Designing a minibinder against OB0454

The target is the UPF0178 protein OB0454 from Oceanobacillus iheyensis. Its site is mostly helical, with a nonpolar patch flanked by acidic side chains.

Target sequence: MKVYVDADACPVKDIIIKESGKQNIAVTLVTSLSHYSLHEHPSHVETIYVDTGADAADYRIMQLANKGDIIVTQDYGLASLALAKGCYVLHHKGFAYTNHNIDQLLQSRYLSAKERKSGKRTKGPKALTEEDRINFNQLFLQYITK

Starting binder, 68 residues: MSYEEVLARLRERGARLAYRLFRNLYRFFVPGLMSADEVYEFLRSVLGDSPESIEDAELIYSFAKERE

Backbone model:
Amino acid sequence: MKVYVDADACPVKDIIIKESGKQNIAVTLVTSLSHYSLHEHPSHVETIYVDTGADAADYRIMQLANKGDIIVTQDYGLASLALAKGCYVLHHKGFAYTNHNIDQLLQSRYLSAKERKSGKRTKGPKALTEEDRINFNQLFLQYITK
Amino acid sequence: MSYEEVLARLRERGARLAYRLFRNLYRFFVPGLMSADEVYEFLRSVLGDSPESIEDAELIYSFAKERE
């Protein structure tokens, strides 16, 4: 079991790194070169940099991840593909993508895009709350301690 | 075939998983990030080996190959 993170958009990397380290589970952070950082990570964490371009990080994650691996992403399209590969897929707000909810989530993304096109305004992503962080921490522990 | 024609064909066939996967793979293979062969291998690995699943994978492969 390994953990792959779409790191450019992940606000819970600290939780992932901390808890995976306690379980000695390898983490791969996939990020664009535009977010290059000199921050050092613990030895169980590596960073892979991809070219700045739409979807390059998501594609790299899809290439690397195997059945039974954990993917943390807010991208519903990547989640759909990863679920088809047999991965566990988690959102940073503390829920798991499942074959039962993925179609509804994809439809919600479509409807939000349609509303913006019609001139309606949709609220952008909410800031991460402490409750969201607690929910994610509990969810992540459920997957890495089994 | 156009993107919309492939979607319509998959819908008519009742190929719900292939339809969903095609829509979400499109962003990878149109700009050349994912090759048509890689698209095919992914689809074969996740759709299974039924004649219907192979036909769906081949339809999407043909679309991707034309755009390489």
């Amino acid at each position: 079991m390994k953990v792959y993170v779409d790191a450019d958009a992940c606000p819970v990397k600290d939780i992932i790194i901390k808890e995976s380290g306690k379980q000695n589970i390898a983490v791969t952070l996939v990020t664009s070169l535009s977010h290059y950082s000199l921050h050092e990570h613990p030895s169980h964490v590596e960073t892979i940099y991809v070219d700045t371009g739409a979807d390059a990080a998501d594609y790299r994650i899809m290439q690397l991840a195997n059945k039974g691996d954990i993917i943390v992403t807010q991208d519903y399209g990547l989640a759909s593909l990863a679920l088809a590969k047999g991965c566990y897929v988690l959102h940073h707000k503390g829920f798991a993508y499942t074959n039962h909810n993925i179609d509804q989530l994809l439809q919600s993304r479509y409807l939000s895009a349609k509303e913006r096109k019609s001139g309606k305004r949709t609220k952008g992503p909410k800031a991460l709350t402490e409750e969201d962080r607690i929910n994610f921490n509990q969810l992540f522990l459920q997957y890495i301690t089994k | 075939m156009s993107y919309e024609e492939v979607l319509a064909r998959l819908r008519e066939r009742g190929a719900r998983l292939a339809y969903r996967l095609f829509r979400n793979l499109y962003r990878f293979f149109v700009p050349g990030l994912m090759s048509a062969d890689e698209v095919y291998e992914f689809l074969r690995s996740v759709l299974g080996d039924s004649p219907e699943s192979i036909e769906d994978a081949e339809l999407i492969y043909s679309f991707a190959k034309e755009r390489e």

Initially, binder Leu21, Leu25, Phe28, Met34 and Phe42 cover the patch formed by target Tyr59, Met62 and Leu81. Binder Arg27 pairs with target Asp55, Asp58 and Asp75, while binder Arg16 and Arg20 pair with target Asp103.

All structures and outcomes here are computed, not measured. Each candidate is built from and compared with the reference, the best design so far.

Problem: Is the N24E, E66R candidate expected to keep, gain or lose binding?

Solution: It is expected to gain a great deal, and becomes the reference. Like the asparagine before it, binder Glu24 rests against target Gly77 and Leu81, but it adds a salt bridge to target Arg109. That plausibly helps, although E66R, with no lasting target contact, could also contribute.

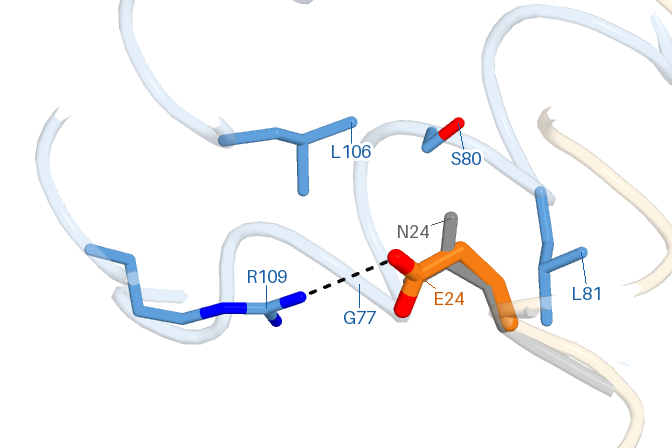
N24E beside target Gly77, Leu81 and Arg109, with the old side chain gray, the new one orange and target residues blue. Here and below, any dashes link polar atoms that lie close in one sampled model; the text counts only contacts that most of the models share.

Problem: Is the target predicted to be bound less tightly after R16K and E24G?

Solution: Yes, a looser hold is predicted, so the reference stands. Binder Lys16 lacks arginine's salt bridge to target Asp103. Binder Gly24 loses the bridge to target Arg109 and only grazes target Leu81. Either loss could be responsible.

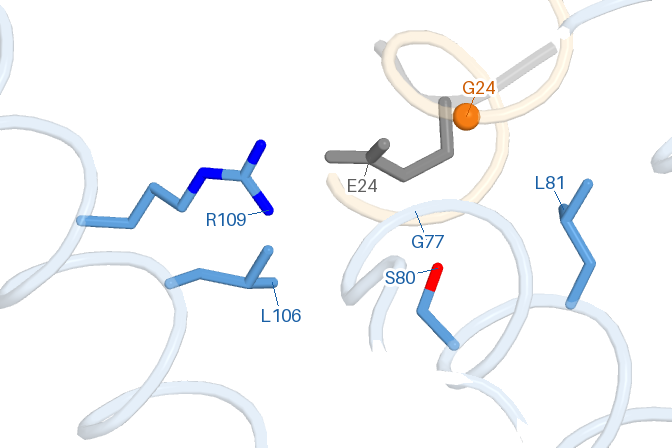
E24G near target Gly77, Leu81 and Arg109.

Problem: Determine whether predicted binding rises after R16K and L33Y.

Solution: No, predicted binding falls, and neither mutation is kept. Binder Tyr33 retains leucine's contacts, reaches target Ala56 and adds a backbone hydrogen bond to target Tyr59. However, binder Lys16 again misses target Asp103, suggesting that arginine's longer reach matters there.

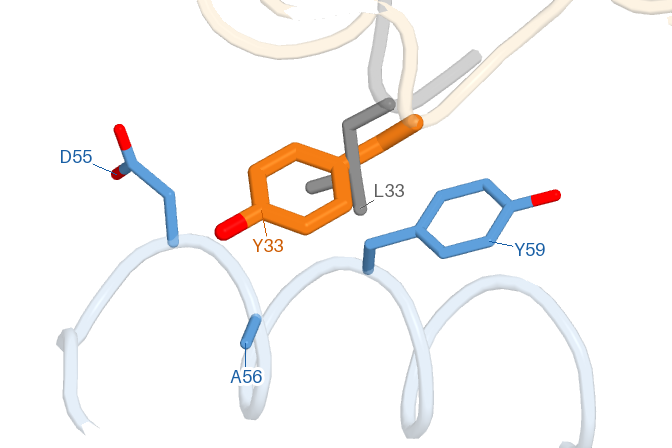
L33Y beside target Asp55, Ala56 and Tyr59.

Problem: Would the Y3F, E24N, P51S candidate be expected to bind less well than the reference?

Solution: Yes, weaker binding is predicted, so it is set aside. Binder Asn24 hydrogen-bonds to target Ser80 but gives up the salt bridge to target Arg109. That trade may be the cause, since binder positions 3 and 51 do not steadily touch the target.

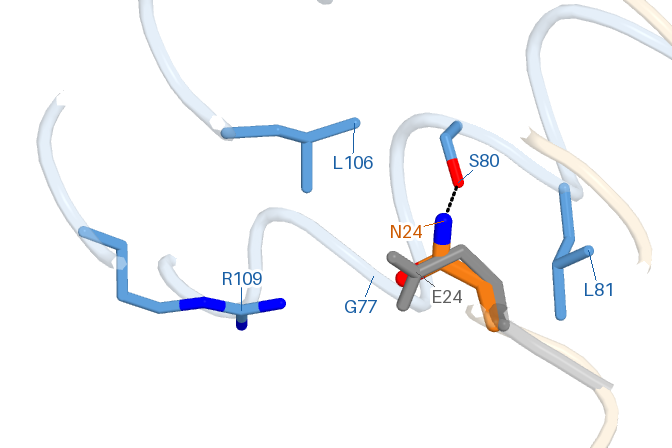
E24N near target Ser80, Leu81 and Arg109.

Problem: How would V46I, I54L and L59F change the interaction with the target?

Solution: They are predicted to weaken it, and are discarded. Binder Ile46 meets target Ala84 and Lys85 just as valine does, and the other two positions lie off the interface. Elsewhere, binder Arg16 loses target Asp103, and binder Leu21 loses target Leu81 and Ala84. The new side chains may shift how the binder's helices sit.

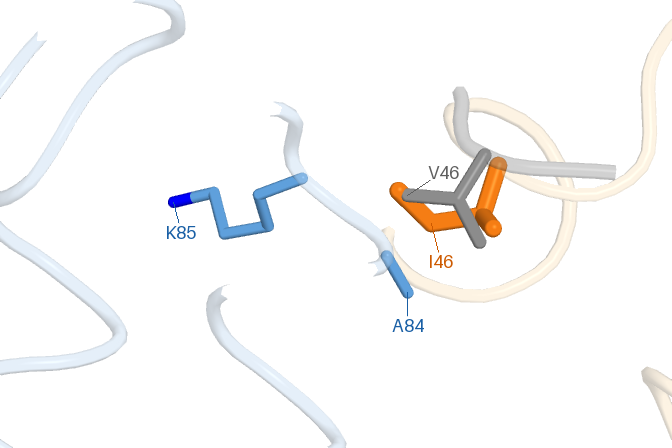
V46I beside target Ala84 and Lys85.

Problem: Would you keep the R16N, R20A, L21R candidate or drop it?

Solution: Drop it; predicted binding suffers badly, and the binder cannot be placed reliably. The mutations remove both arginines that pair with target Asp103 and put a charge where binder Leu21 meets nonpolar target Leu81 and Ala84. Either change could be damaging.

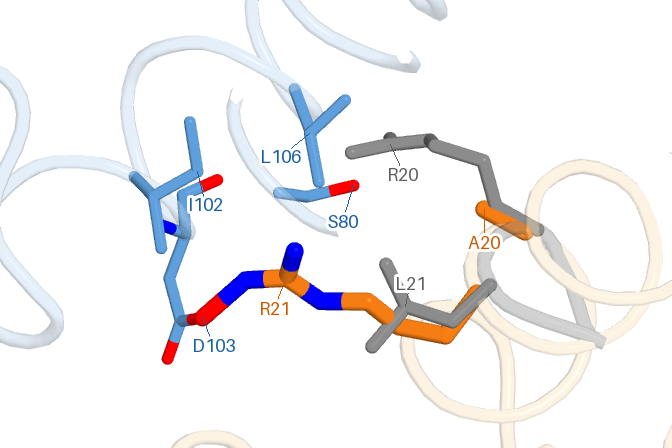
L21R and R20A, with the old binder laid onto the new pose, near target Ser80, Ile102, Asp103 and Leu106.

Problem: Is the R27K, L33I, F42L candidate predicted to keep, gain or lose binding?

Solution: It is expected to lose heavily, and is rejected. Its position on the target is uncertain, so only the old contacts offer clues. Binder Arg27 engages the target's aspartate cluster, and binder Phe42 covers target Met62, Leu81 and Lys85. Lysine and leucine may fill these roles poorly, though L33I could share the blame.

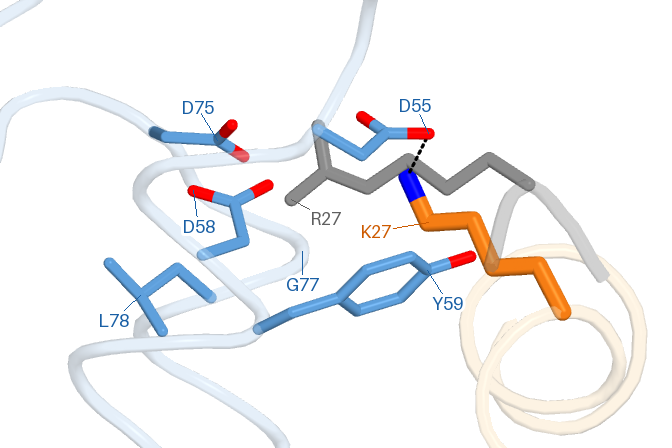
R27K with target Asp55, Asp58 and Asp75.

Problem: Is the target expected to be held less tightly after P31R and L33Y?

Solution: No, more tightly, as modelled, and this becomes the reference. Where proline has no steady contact, binder Arg31 lies against target Ala54 and forms a salt bridge with target Asp55, a natural match for this acidic edge. Binder Tyr33 again adds its contacts with target Ala56 and Tyr59, and now also hydrogen-bonds to the backbone of target Ala54. Both mutations may contribute.

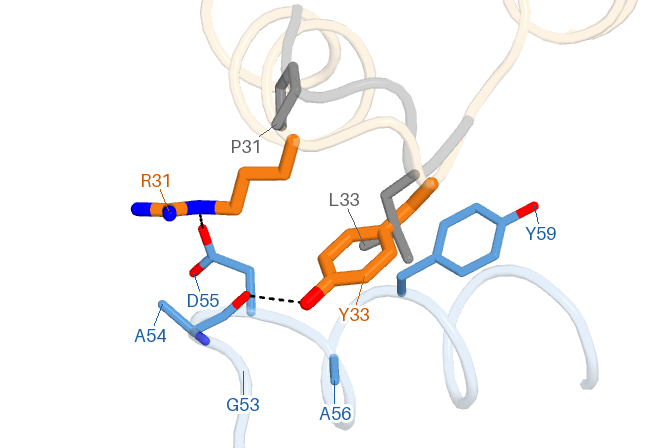
L33Y and P31R beside target Ala54, Asp55, Ala56 and Tyr59.

Problem: Determine whether computed binding rises after R23K, R31T and Y33V.

Solution: No, computed binding falls, leaving the reference unchanged. Binder Thr31 merely brushes target Asp55, and binder Val33 retains only packing against target Tyr59. The shorter side chains seem unable to grip the target's loop. Binder position 23 has no stable partner before or after.

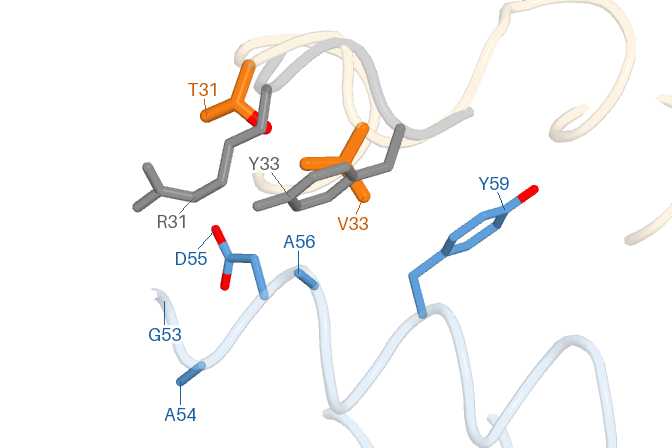
Y33V and R31T near target Ala54, Asp55 and Tyr59.

Problem: Would weaker binding be expected from the E24G, E58L, A64L candidate?

Solution: No; better binding is predicted, and all three mutations enter the reference. The contacts do not readily explain this. Binder Gly24 forfeits the bridge to target Arg109, and neither new leucine steadily touches the target, while binder Arg20 switches its hydrogen bond from target Ser80 to Asn99. The Arg109 bridge thus appears dispensable in this combination.

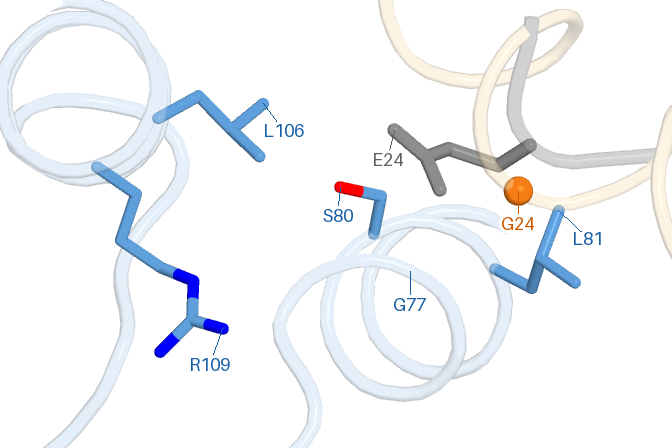
E24G with target Gly77, Ser80, Leu81 and Arg109.

Problem: How would R27N, F28T and Y33F change the interaction?

Solution: They are predicted to weaken it sharply, leaving no trustworthy binding arrangement, and are dropped. The binder loses the charge facing the target's aspartate cluster, the Phe28 ring that lies against target Tyr59, Met62 and Leu81, and its Tyr33 hydroxyl. These effects cannot be separated.

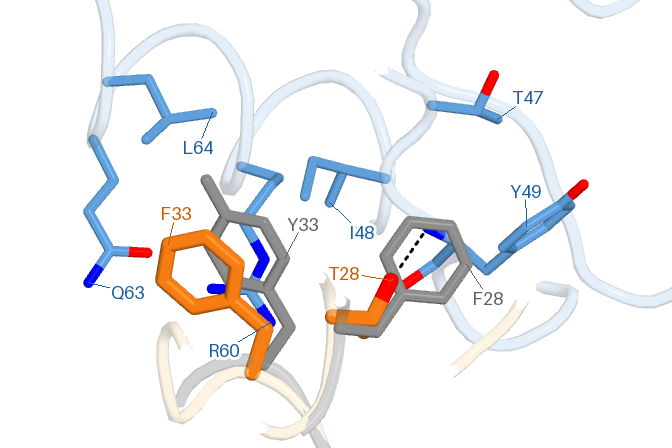
Y33F and F28T, with the old binder laid onto the new pose, near target Tyr49, Arg60, Gln63 and Leu64.

Problem: Would you keep or drop the R20N, R27K candidate?

Solution: Drop it; modelled binding suffers greatly. Binder Asn20 replaces the salt bridge to target Asp103 with a hydrogen bond and loses target Asn99 and Ile102. Binder Lys27 preserves arginine's salt bridges, so the contacts point toward position 20. Still, both candidates carrying R27K fare poorly, so lysine may also have a cost.

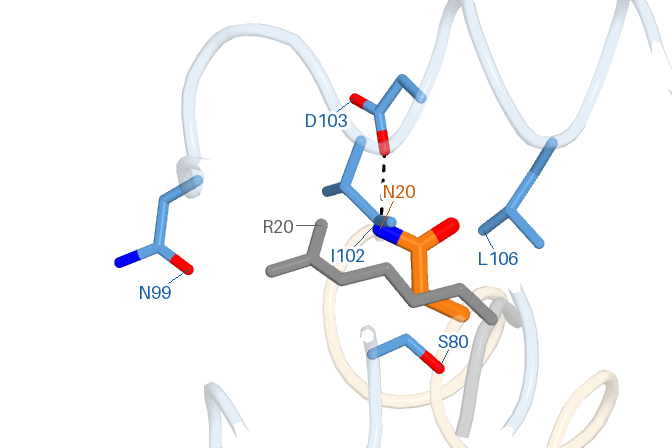
R20N among target Ser80, Asn99, Ile102, Asp103 and Leu106.

Problem: Is the L21I, K65R candidate expected to keep, gain or lose binding?

Solution: It is expected to keep about the same binding, so the reference stays. Binder Ile21 still meets target Leu81 and adds target Ala84, while binder Arg65 remains outside the interface. A similar nonpolar side chain seems acceptable at position 21.

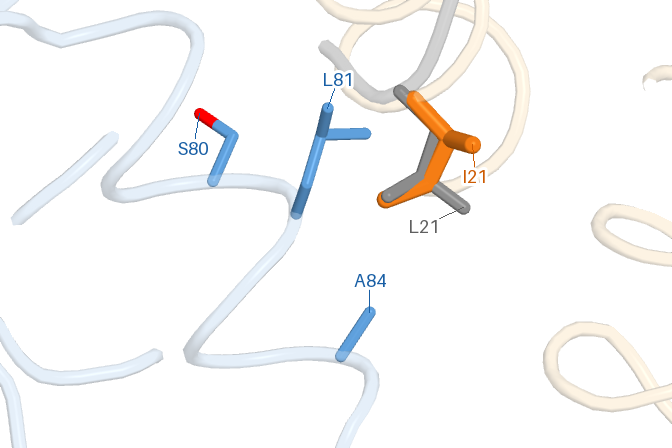
L21I beside target Ser80, Leu81 and Ala84.

Problem: Is the target predicted to be bound less tightly after L21V, Y33L and L58E?

Solution: No, about equally tightly, as computed, and the reference is retained. Binder Val21 keeps its contact with target Leu81, and binder Glu58 has no steady partner. Binder Leu33 holds target Tyr59 but loses target Ala54, Asp55 and Ala56. Tyrosine's extra contacts may be nonessential, or offset by new packing of binder Arg23 on target Leu106 and binder Arg27 on target Asp58.

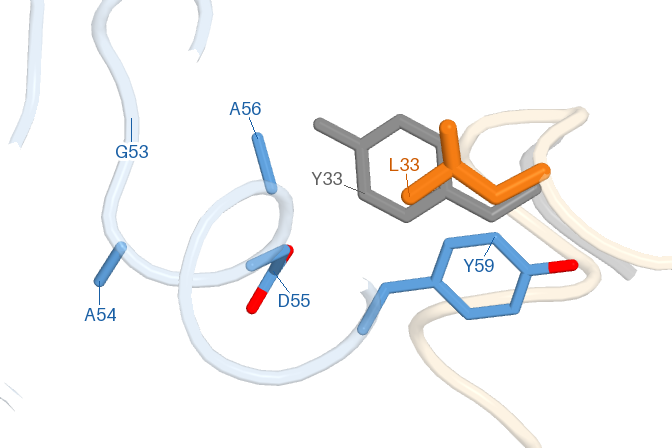
Y33L near target Ala54, Asp55, Ala56 and Tyr59.

The best design carries N24G, P31R, L33Y, E58L, A64L and E66R. It has a confidently modelled interface and is predicted to bind far better than the start.

Final sequence: MSYEEVLARLRERGARLAYRLFRGLYRFFVRGYMSADEVYEFLRSVLGDSPESIEDALLIYSFLKRRE

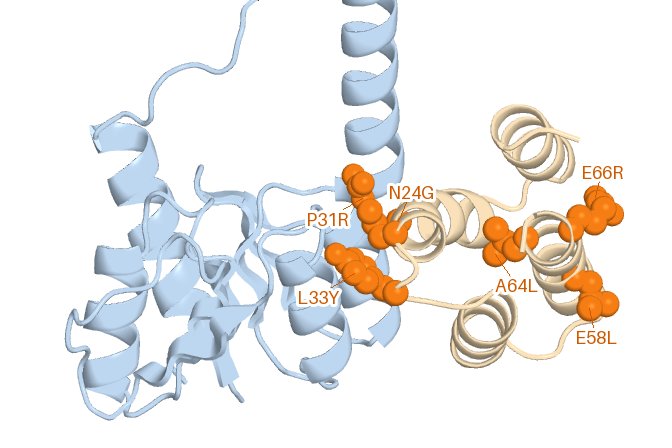
The final complex, with the target pale blue, the binder pale orange and side chains that differ from the start as orange spheres.

The predictions favor a nonpolar center flanked by arginines. In the center, binder Phe28 and Phe42, supported by Leu25, Met34, Val46 and an aliphatic residue at 21, cover target Tyr59, Met62, Leu81 and Ala84. On one flank, binder Arg16 and Arg20 pair with target Asp103. On the other, binder Arg27 meets target Asp55, Asp58 and Asp75, and binder Arg31 adds a bridge to target Asp55. Tyrosine suits binder position 33, though leucine can serve, and position 24 can take glutamate or glycine depending on the accompanying mutations.

The predictions disfavor candidates that replace these arginines, even with lysine, shrink the central phenylalanines or put a charge at binder position 21. Because the mutations come in groups, each of these preferences remains an inference.